# Reading a nanobody's interface with ClpP, residue by residue

The target is ClpP, the proteolytic subunit of the ATP-dependent Clp protease from Enterobacterales: MQHTINFSAAINQSTVNGLISNCLSAINQGASELVIHMSSPGGDLVSGFTAYHFLKSLPVQVHTHNLSNVESVANIIFLAGSKRTGTTGCRFLFHPFHWGLMGTSVDHTRVSEWSASLDNDLERYIDILESETDGLKSREDWKKIISSATIATATTAVEWGLMSAAENAKMPLAPGTYWGIMG

The starting binder is a 122-residue nanobody: QVQLQESGGGLVQAGGSLRLSCTTSGFTSSINSVSWFRQAPGEEREFVGAILLLVDMIYYADSVKGRFTISRDNAKNTFYLQMNSLKTEDTAVYYCAAFIAGGFFRPLESYWGQGTQVTVSS

Predicted structure:
Amino acid sequence: MQHTINFSAAINQSTVNGLISNCLSAINQGASELVIHMSSPGGDLVSGFTAYHFLKSLPVQVHTHNLSNVESVANIIFLAGSKRTGTTGCRFLFHPFHWGLMGTSVDHTRVSEWSASLDNDLERYIDILESETDGLKSREDWKKIISSATIATATTAVEWGLMSAAENAKMPLAPGTYWGIMG
Amino acid sequence: QVQLQESGGGLVQAGGSLRLSCTTSGFTSSINSVSWFRQAPGEEREFVGAILLLVDMIYYADSVKGRFTISRDNAKNTFYLQMNSLKTEDTAVYYCAAFIAGGFFRPLESYWGQGTQVTVSS
């Protein structure tokens, strides 16, 4: 039985906990497949990795569907779907990672720690991109796409292995098989 | 090669307790989750609970929450389902299943044990 989860939100601990709760509640009600409709500007990278690994851990088929824009960190959550689609007008947005520096005084060791952390996060992000698109683009290609603040159309996303097809979203007709806030 | 084996089923009185074991072997890929399901005669297979290994999270179906506990022993590659306060409605064949999720070109893989009978008498 298919249940649909709407995730139209920025990525942070609160919204990821909401996604987790909705997925688990649907499974408790007998879902054997989850369709996650996504629209997200991205957000917190740690929360994004948590959501990715959570979805990959689920004992049900996960289908992610891009309703409009899936951006930055949200791309890795989208990639957790073993089936991936999006609307014909959907977009995938990539851009560089950044962390704000606190205060006006930082020492050499702190700068080095932050730089290494960003490099590690970028490598983890690219690992997911490469593995979930079956190596269709090289690591260097992904680095360029990210550094160039690239927008991929639905057609480009299919070509790059981000999704298998562009198609309209299907809303469930059965009561109680839709989760999330509409509107 | 890949094997899951359940044990610990049997006959027990209502209100009693039973512990099921699920021993895993032969996996070359990381297991994403181990889940327990049950099936009563003439009914569809029902989710009981899961341990989500990538995020170290345990989740229970509402029908068993508070009565059943999932745990594991990594040294023995064994997962446990501790069943307390058993009801006649808990009578079923219990299955453990391991799930390995891949990427877009690697669909969800599931590996199931043969099941162990649990019978709860009134």

The site centers on the target's helical residues H53, F54, K56 and S57, and the loop through P59 that follows. The nanobody's first two binding loops, CDR1 and CDR2, meet that helix, while CDR3 covers target P59 and reaches toward R84 and S164. CDR2 and the framework also touch another helical stretch, at target L24, I27 and N28.

All structures and binding outcomes here are computed rather than measured. Numbering runs sequentially along each chain and follows no antibody scheme. Each trial is compared with the current lead, initially the starting binder.

## L52V

Does L52V enhance binding to the target? No, predicted binding falls sharply.

Binder L52, in CDR2, rests against target F54 and S57. With valine, the nanobody has no reliable modelled placement. Valine is also hydrophobic, but it is shorter and branches nearer the backbone, so it probably cannot fill the same space.

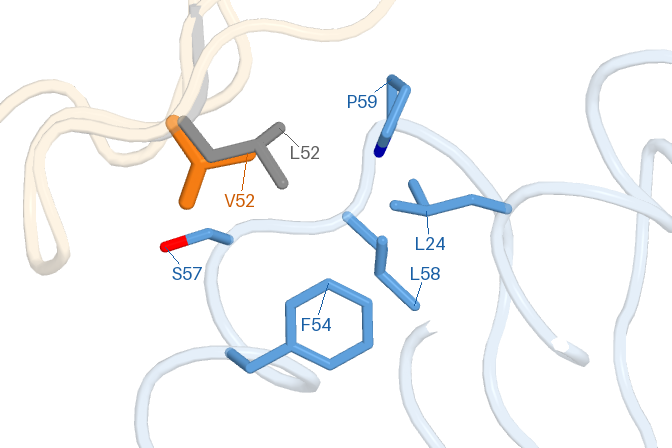
L52V is overlaid on the earlier pose near target F54, S57 and L58, with the old side chain gray, the new one orange and target residues blue. Each close-up shows one of several predicted models, with close polar atoms joined by dashes; the text goes by what most predictions agree on, which may be fewer bonds.

## F104Y

Would the nanobody bind better or worse after F104Y? Neither: predicted binding is similar, and the current lead stays.

Binder F104, in CDR3, lies against target R84 and S164. Tyrosine keeps those contacts, touches target M163, and hydrogen bonds to the backbone of M163 and S164. The new bonds may only repay the cost of pulling polar groups out of water.

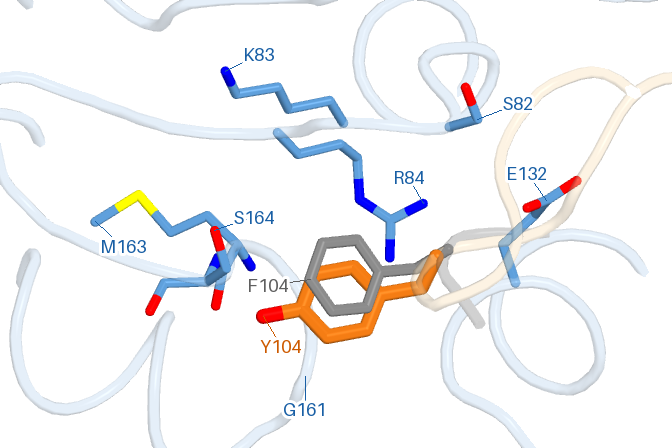
F104Y is shown with target R84, M163 and S164.

## G102D+F104S

Imagine the current lead with only G102D+F104S changed. How would its affinity compare? It is predicted to be far lower.

In CDR3, the backbone of G102 hydrogen bonds to target K56, while F104 covers target R84 and S164. The variant has no dependable pose. Aspartate may disfavor a backbone shape that glycine allows, and serine gives up a broad aromatic surface. Either or both could be responsible.

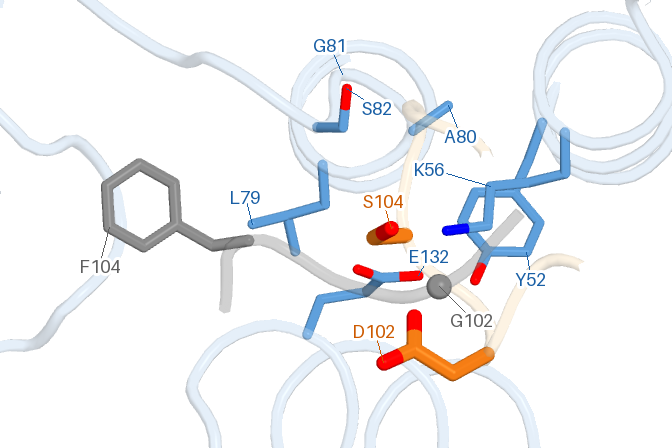
G102D+F104S is overlaid on the earlier pose near target K56, S82 and E132.

## Y59T+F105N

Would you expect Y59T+F105N to loosen the nanobody's hold? No, the predicted hold is much tighter, and this variant becomes the current lead.

In CDR2, Y59 touches target L24 and N28 and hydrogen bonds to the L24 backbone. Threonine retains only the packing against L24. In CDR3, F105 has no consistent partner, whereas N105 makes a backbone-to-backbone hydrogen bond with target S82. Binder L108 also gains contact with target P59.

Shedding an unengaged aromatic ring may let CDR3 settle, or a smaller residue at binder position 59 may ease the fit. Because the replacements arrive together, neither can claim the gain.

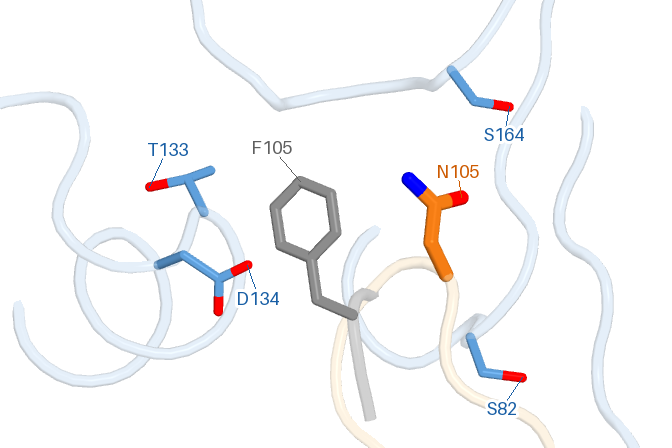
F105N is shown with target S82, D134 and S164.

## N32Y+L54R

Does N32Y+L54R enhance binding? No, it reduces predicted binding.

In the current lead, CDR1's N32 hydrogen bonds to the backbone of target K56. CDR2's L54 lies across target H53, K56 and S57, and its backbone bonds to S57. The variant adopts a different pose: binder Y32 meets target N6 and Y178, hydrogen bonding to N6, while binder R54 touches target M182. One or both larger side chains may fit poorly against the original helix.

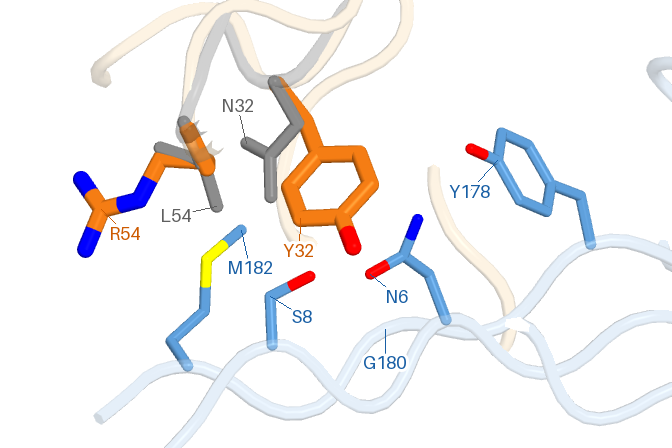
N32Y+L54R is shown near target N6, Y178 and M182, with the old binder overlaid on the new pose.

## S33R

Would the nanobody bind better or worse after S33R? Much worse, according to the prediction.

Binder S33, in CDR1, hydrogen bonds to the backbone of target S57. A residue this short must sit close to make that bond, which probably leaves too little room for arginine. No convincing pose emerges for the variant.

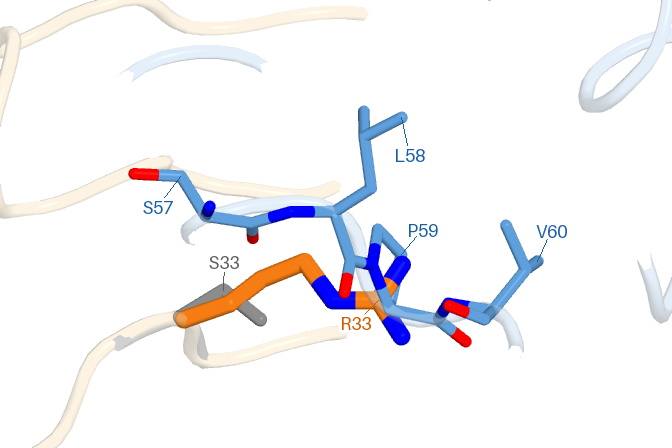
S33R is overlaid on the earlier pose near target S57, L58 and P59.

## L52S+P107H

Picture a version that differs only by L52S+P107H. How would its affinity compare? Its computed affinity is far below the current lead's.

Binder L52 now nestles against target F54, S57 and L58, while CDR3's P107 only grazes target Q61. The variant cannot be placed reliably. Losing leucine's hydrophobic bulk would fit the L52V result, although removing proline could also unsettle CDR3.

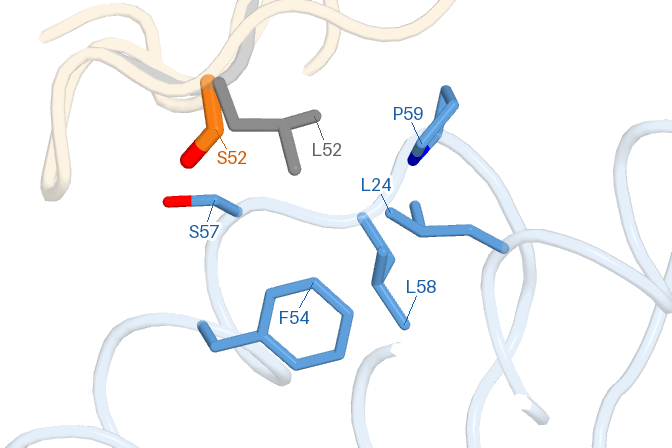
L52S is overlaid on the earlier pose near target F54, S57 and L58.

## F99L

Would you expect F99L to loosen the hold? Yes, the modelled hold loosens greatly.

Binder F99, in CDR3, sits against target P59. Aromatic faces pair well with proline rings, and leucine offers no such face. That may explain why this variant lacks a trustworthy pose despite remaining hydrophobic.

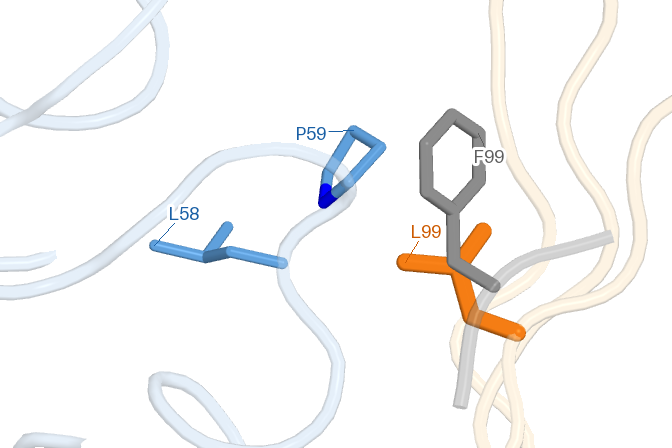
F99L is shown with target L58 and P59.

## F99V

Does F99V enhance binding? No, predicted binding is far weaker.

Where phenylalanine presses on target P59, valine merely brushes L58 and P59. Binder L108 loses its own contact with that proline, although binder T59 gains a hydrogen bond to target N28. The smaller side chain seems to leave the target's loop poorly covered.

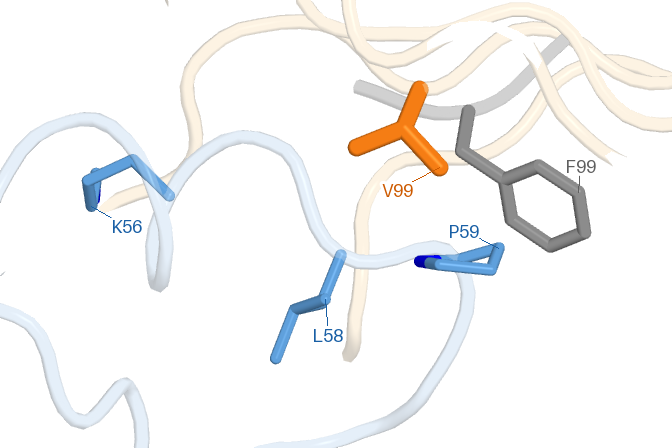
F99V is shown with target K56, L58 and P59.

## S35A+T59Q

Would binding be better or worse after S35A+T59Q? Neither: it is expected to be similar, so the current lead stands.

Binder position 35, in CDR1, only skims target P59 as either serine or alanine. Binder Q59 touches target L24, as threonine does. Unless their effects cancel, both replacements appear tolerated.

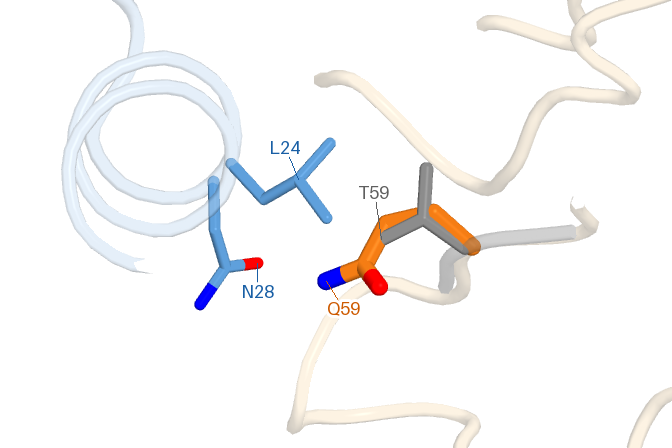
T59Q is shown with target L24 and N28.

## S35D

Suppose S35D is the only change. How would affinity compare? It is predicted to be far lower.

Aspartate makes fuller contact with target P59 than serine does. Binder N32 also gains contact with target S57, and binder F47 and T59 with target N28. However, binder S33 and L54 lose their hydrogen bonds to target S57, and binder L52 leaves target L58. A charge beside nonpolar proline is probably costly, and accommodating it may disturb the center of the interface.

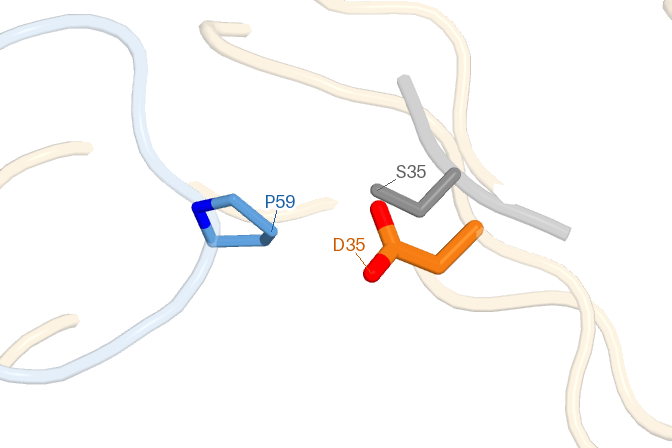
S35D is shown with target P59.

## N32T

Would you expect N32T to loosen the hold? No, it tightens the predicted hold and joins the current lead.

Binder N32 hydrogen bonds to the backbone of target K56, whereas threonine makes only glancing contact with K56 and S57. The contacts do not explain this improvement.

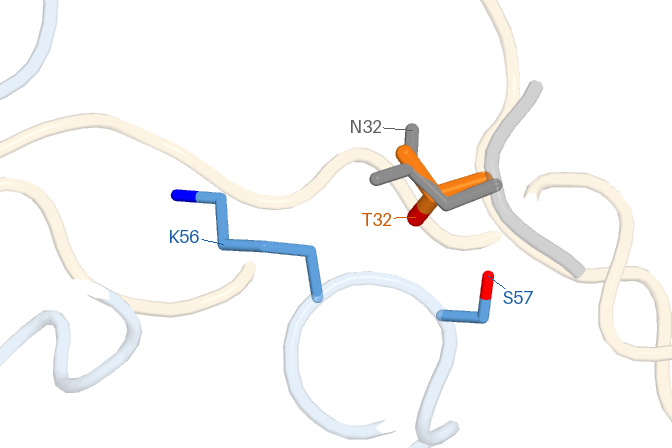
N32T is shown with target K56 and S57.

## G103R

Does G103R enhance binding? Yes, predicted binding improves, and the replacement is carried forward.

Binder G103, in CDR3, scarcely reaches target S82 and E132. Arginine hydrogen bonds to the backbone of target S131 and forms a salt bridge with D134. Its length and positive charge appear well suited to an acidic patch that glycine leaves largely unused.

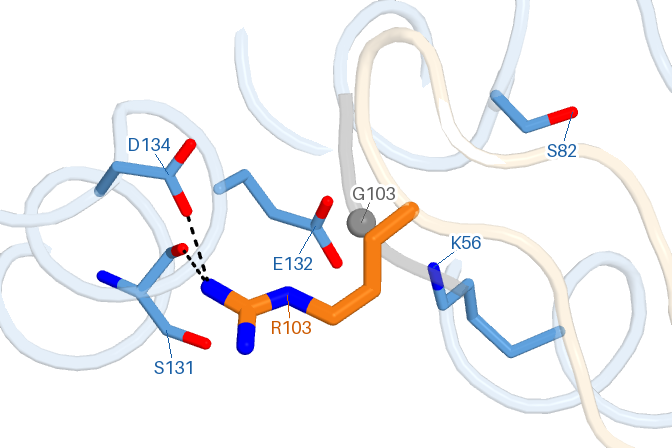
G103R is shown with target S131, E132 and D134.

## F99V

Would the current lead bind better or worse after F99V? Worse, the prediction says.

This time valine does pack against target P59, as phenylalanine does. Yet binder L108 again loses that proline, and framework residue D62 loses its hydrogen bonding to target N28, which binder F47 now touches. Since L108 is affected in both F99V trials, the ring may help position the rest of CDR3.

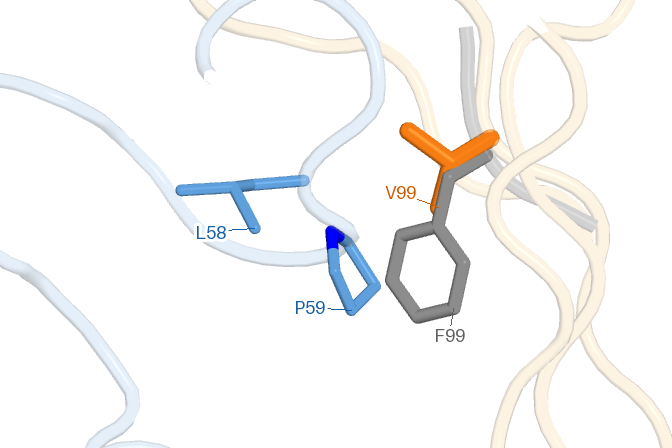
F99V is shown beside target L58 and P59.

## S33L

Imagine changing only S33L. How would affinity compare? Computed affinity is much lower than the current lead's.

Leucine's side chain cannot reproduce serine's hydrogen bond to the backbone of target S57, and the variant's placement is uncertain. With both arginine and leucine faring badly here, excess size or the missing hydroxyl is a likelier cause than charge.

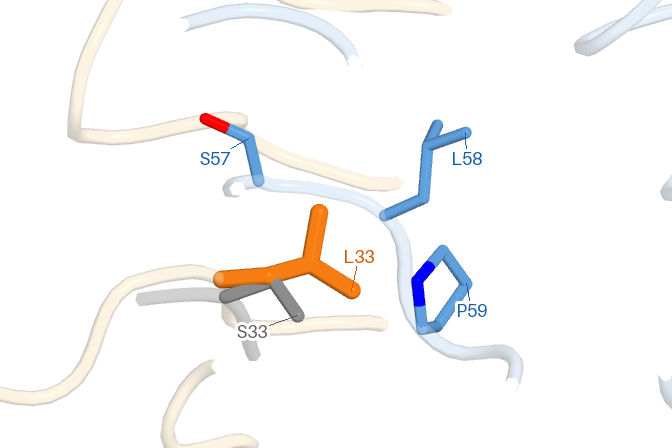
S33L is overlaid on the earlier pose near target S57, L58 and P59.

## L54D+L108T

Would you expect L54D+L108T to loosen the hold? Yes, it is predicted to loosen.

Binder L54 lies against target K56 and S57 and bonds to S57 through its backbone. Aspartate keeps only a faint touch on S57, with no salt bridge to the lysine. In CDR3, L108 spans target P59, V60 and Q61, while threonine retains only the backbone hydrogen bond to Q61. Binder D62 also loses its bonds to target N28 as binder F47 gains contact there. Lost packing is a plausible cause, though the trial cannot separate the replacements.

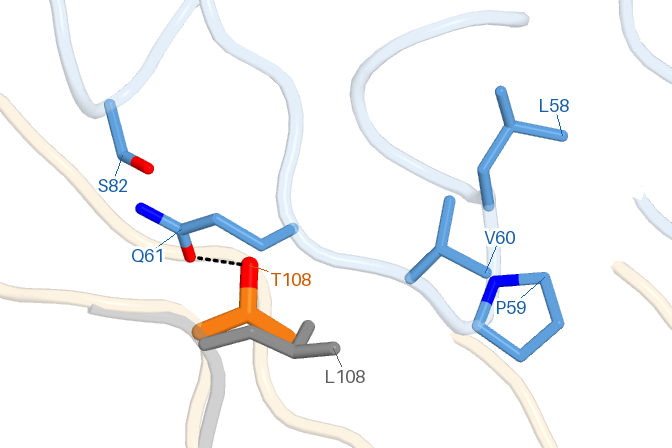
L108T is shown with target P59, V60 and Q61.

## The resulting design

The best design overall carries N32T+Y59T+G103R+F105N and is predicted to bind far better than the start, with a confidently modelled interface.

Its sequence is: QVQLQESGGGLVQAGGSLRLSCTTSGFTSSITSVSWFRQAPGEEREFVGAILLLVDMITYADSVKGRFTISRDNAKNTFYLQMNSLKTEDTAVYYCAAFIAGRFNRPLESYWGQGTQVTVSS

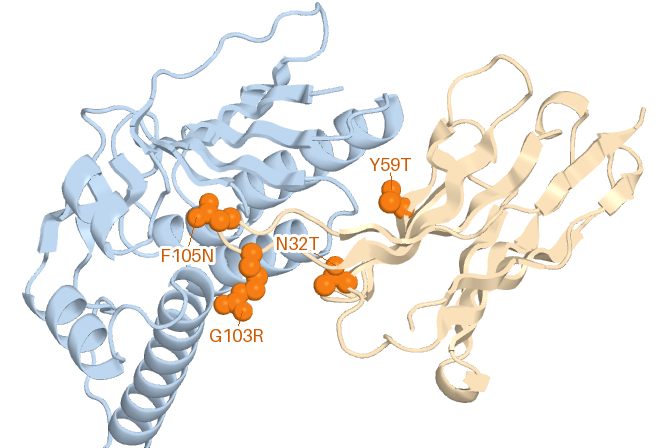
The whole complex shows the target in pale blue and the binder in pale orange, with side chains that differ from the start as orange spheres.

## What this target wants from a binder

The predictions favor closely fitted hydrophobic side chains over the target's F54 to P59 stretch. Binder position 52 prefers leucine to valine, and position 99 prefers phenylalanine to leucine or valine. Binder L54 and L108 extend that packing and look worth keeping, though they were changed only in pairs.

Beside this patch, the predictions favor small CDR1 residues: threonine at 32, serine at 33, and serine or alanine at 35.

Farther along CDR3, they favor arginine at 103, facing target D134, and accept phenylalanine or tyrosine at 104. Binder T59 and N105 are favored as a pair, and keeping binder G102 is the cautious choice.

The changes to avoid are bulk at binder position 33, aspartate at 35, and smaller side chains at 52 or 99. New contacts do not guarantee better predicted binding, especially when they come at the expense of those around target S57 and P59.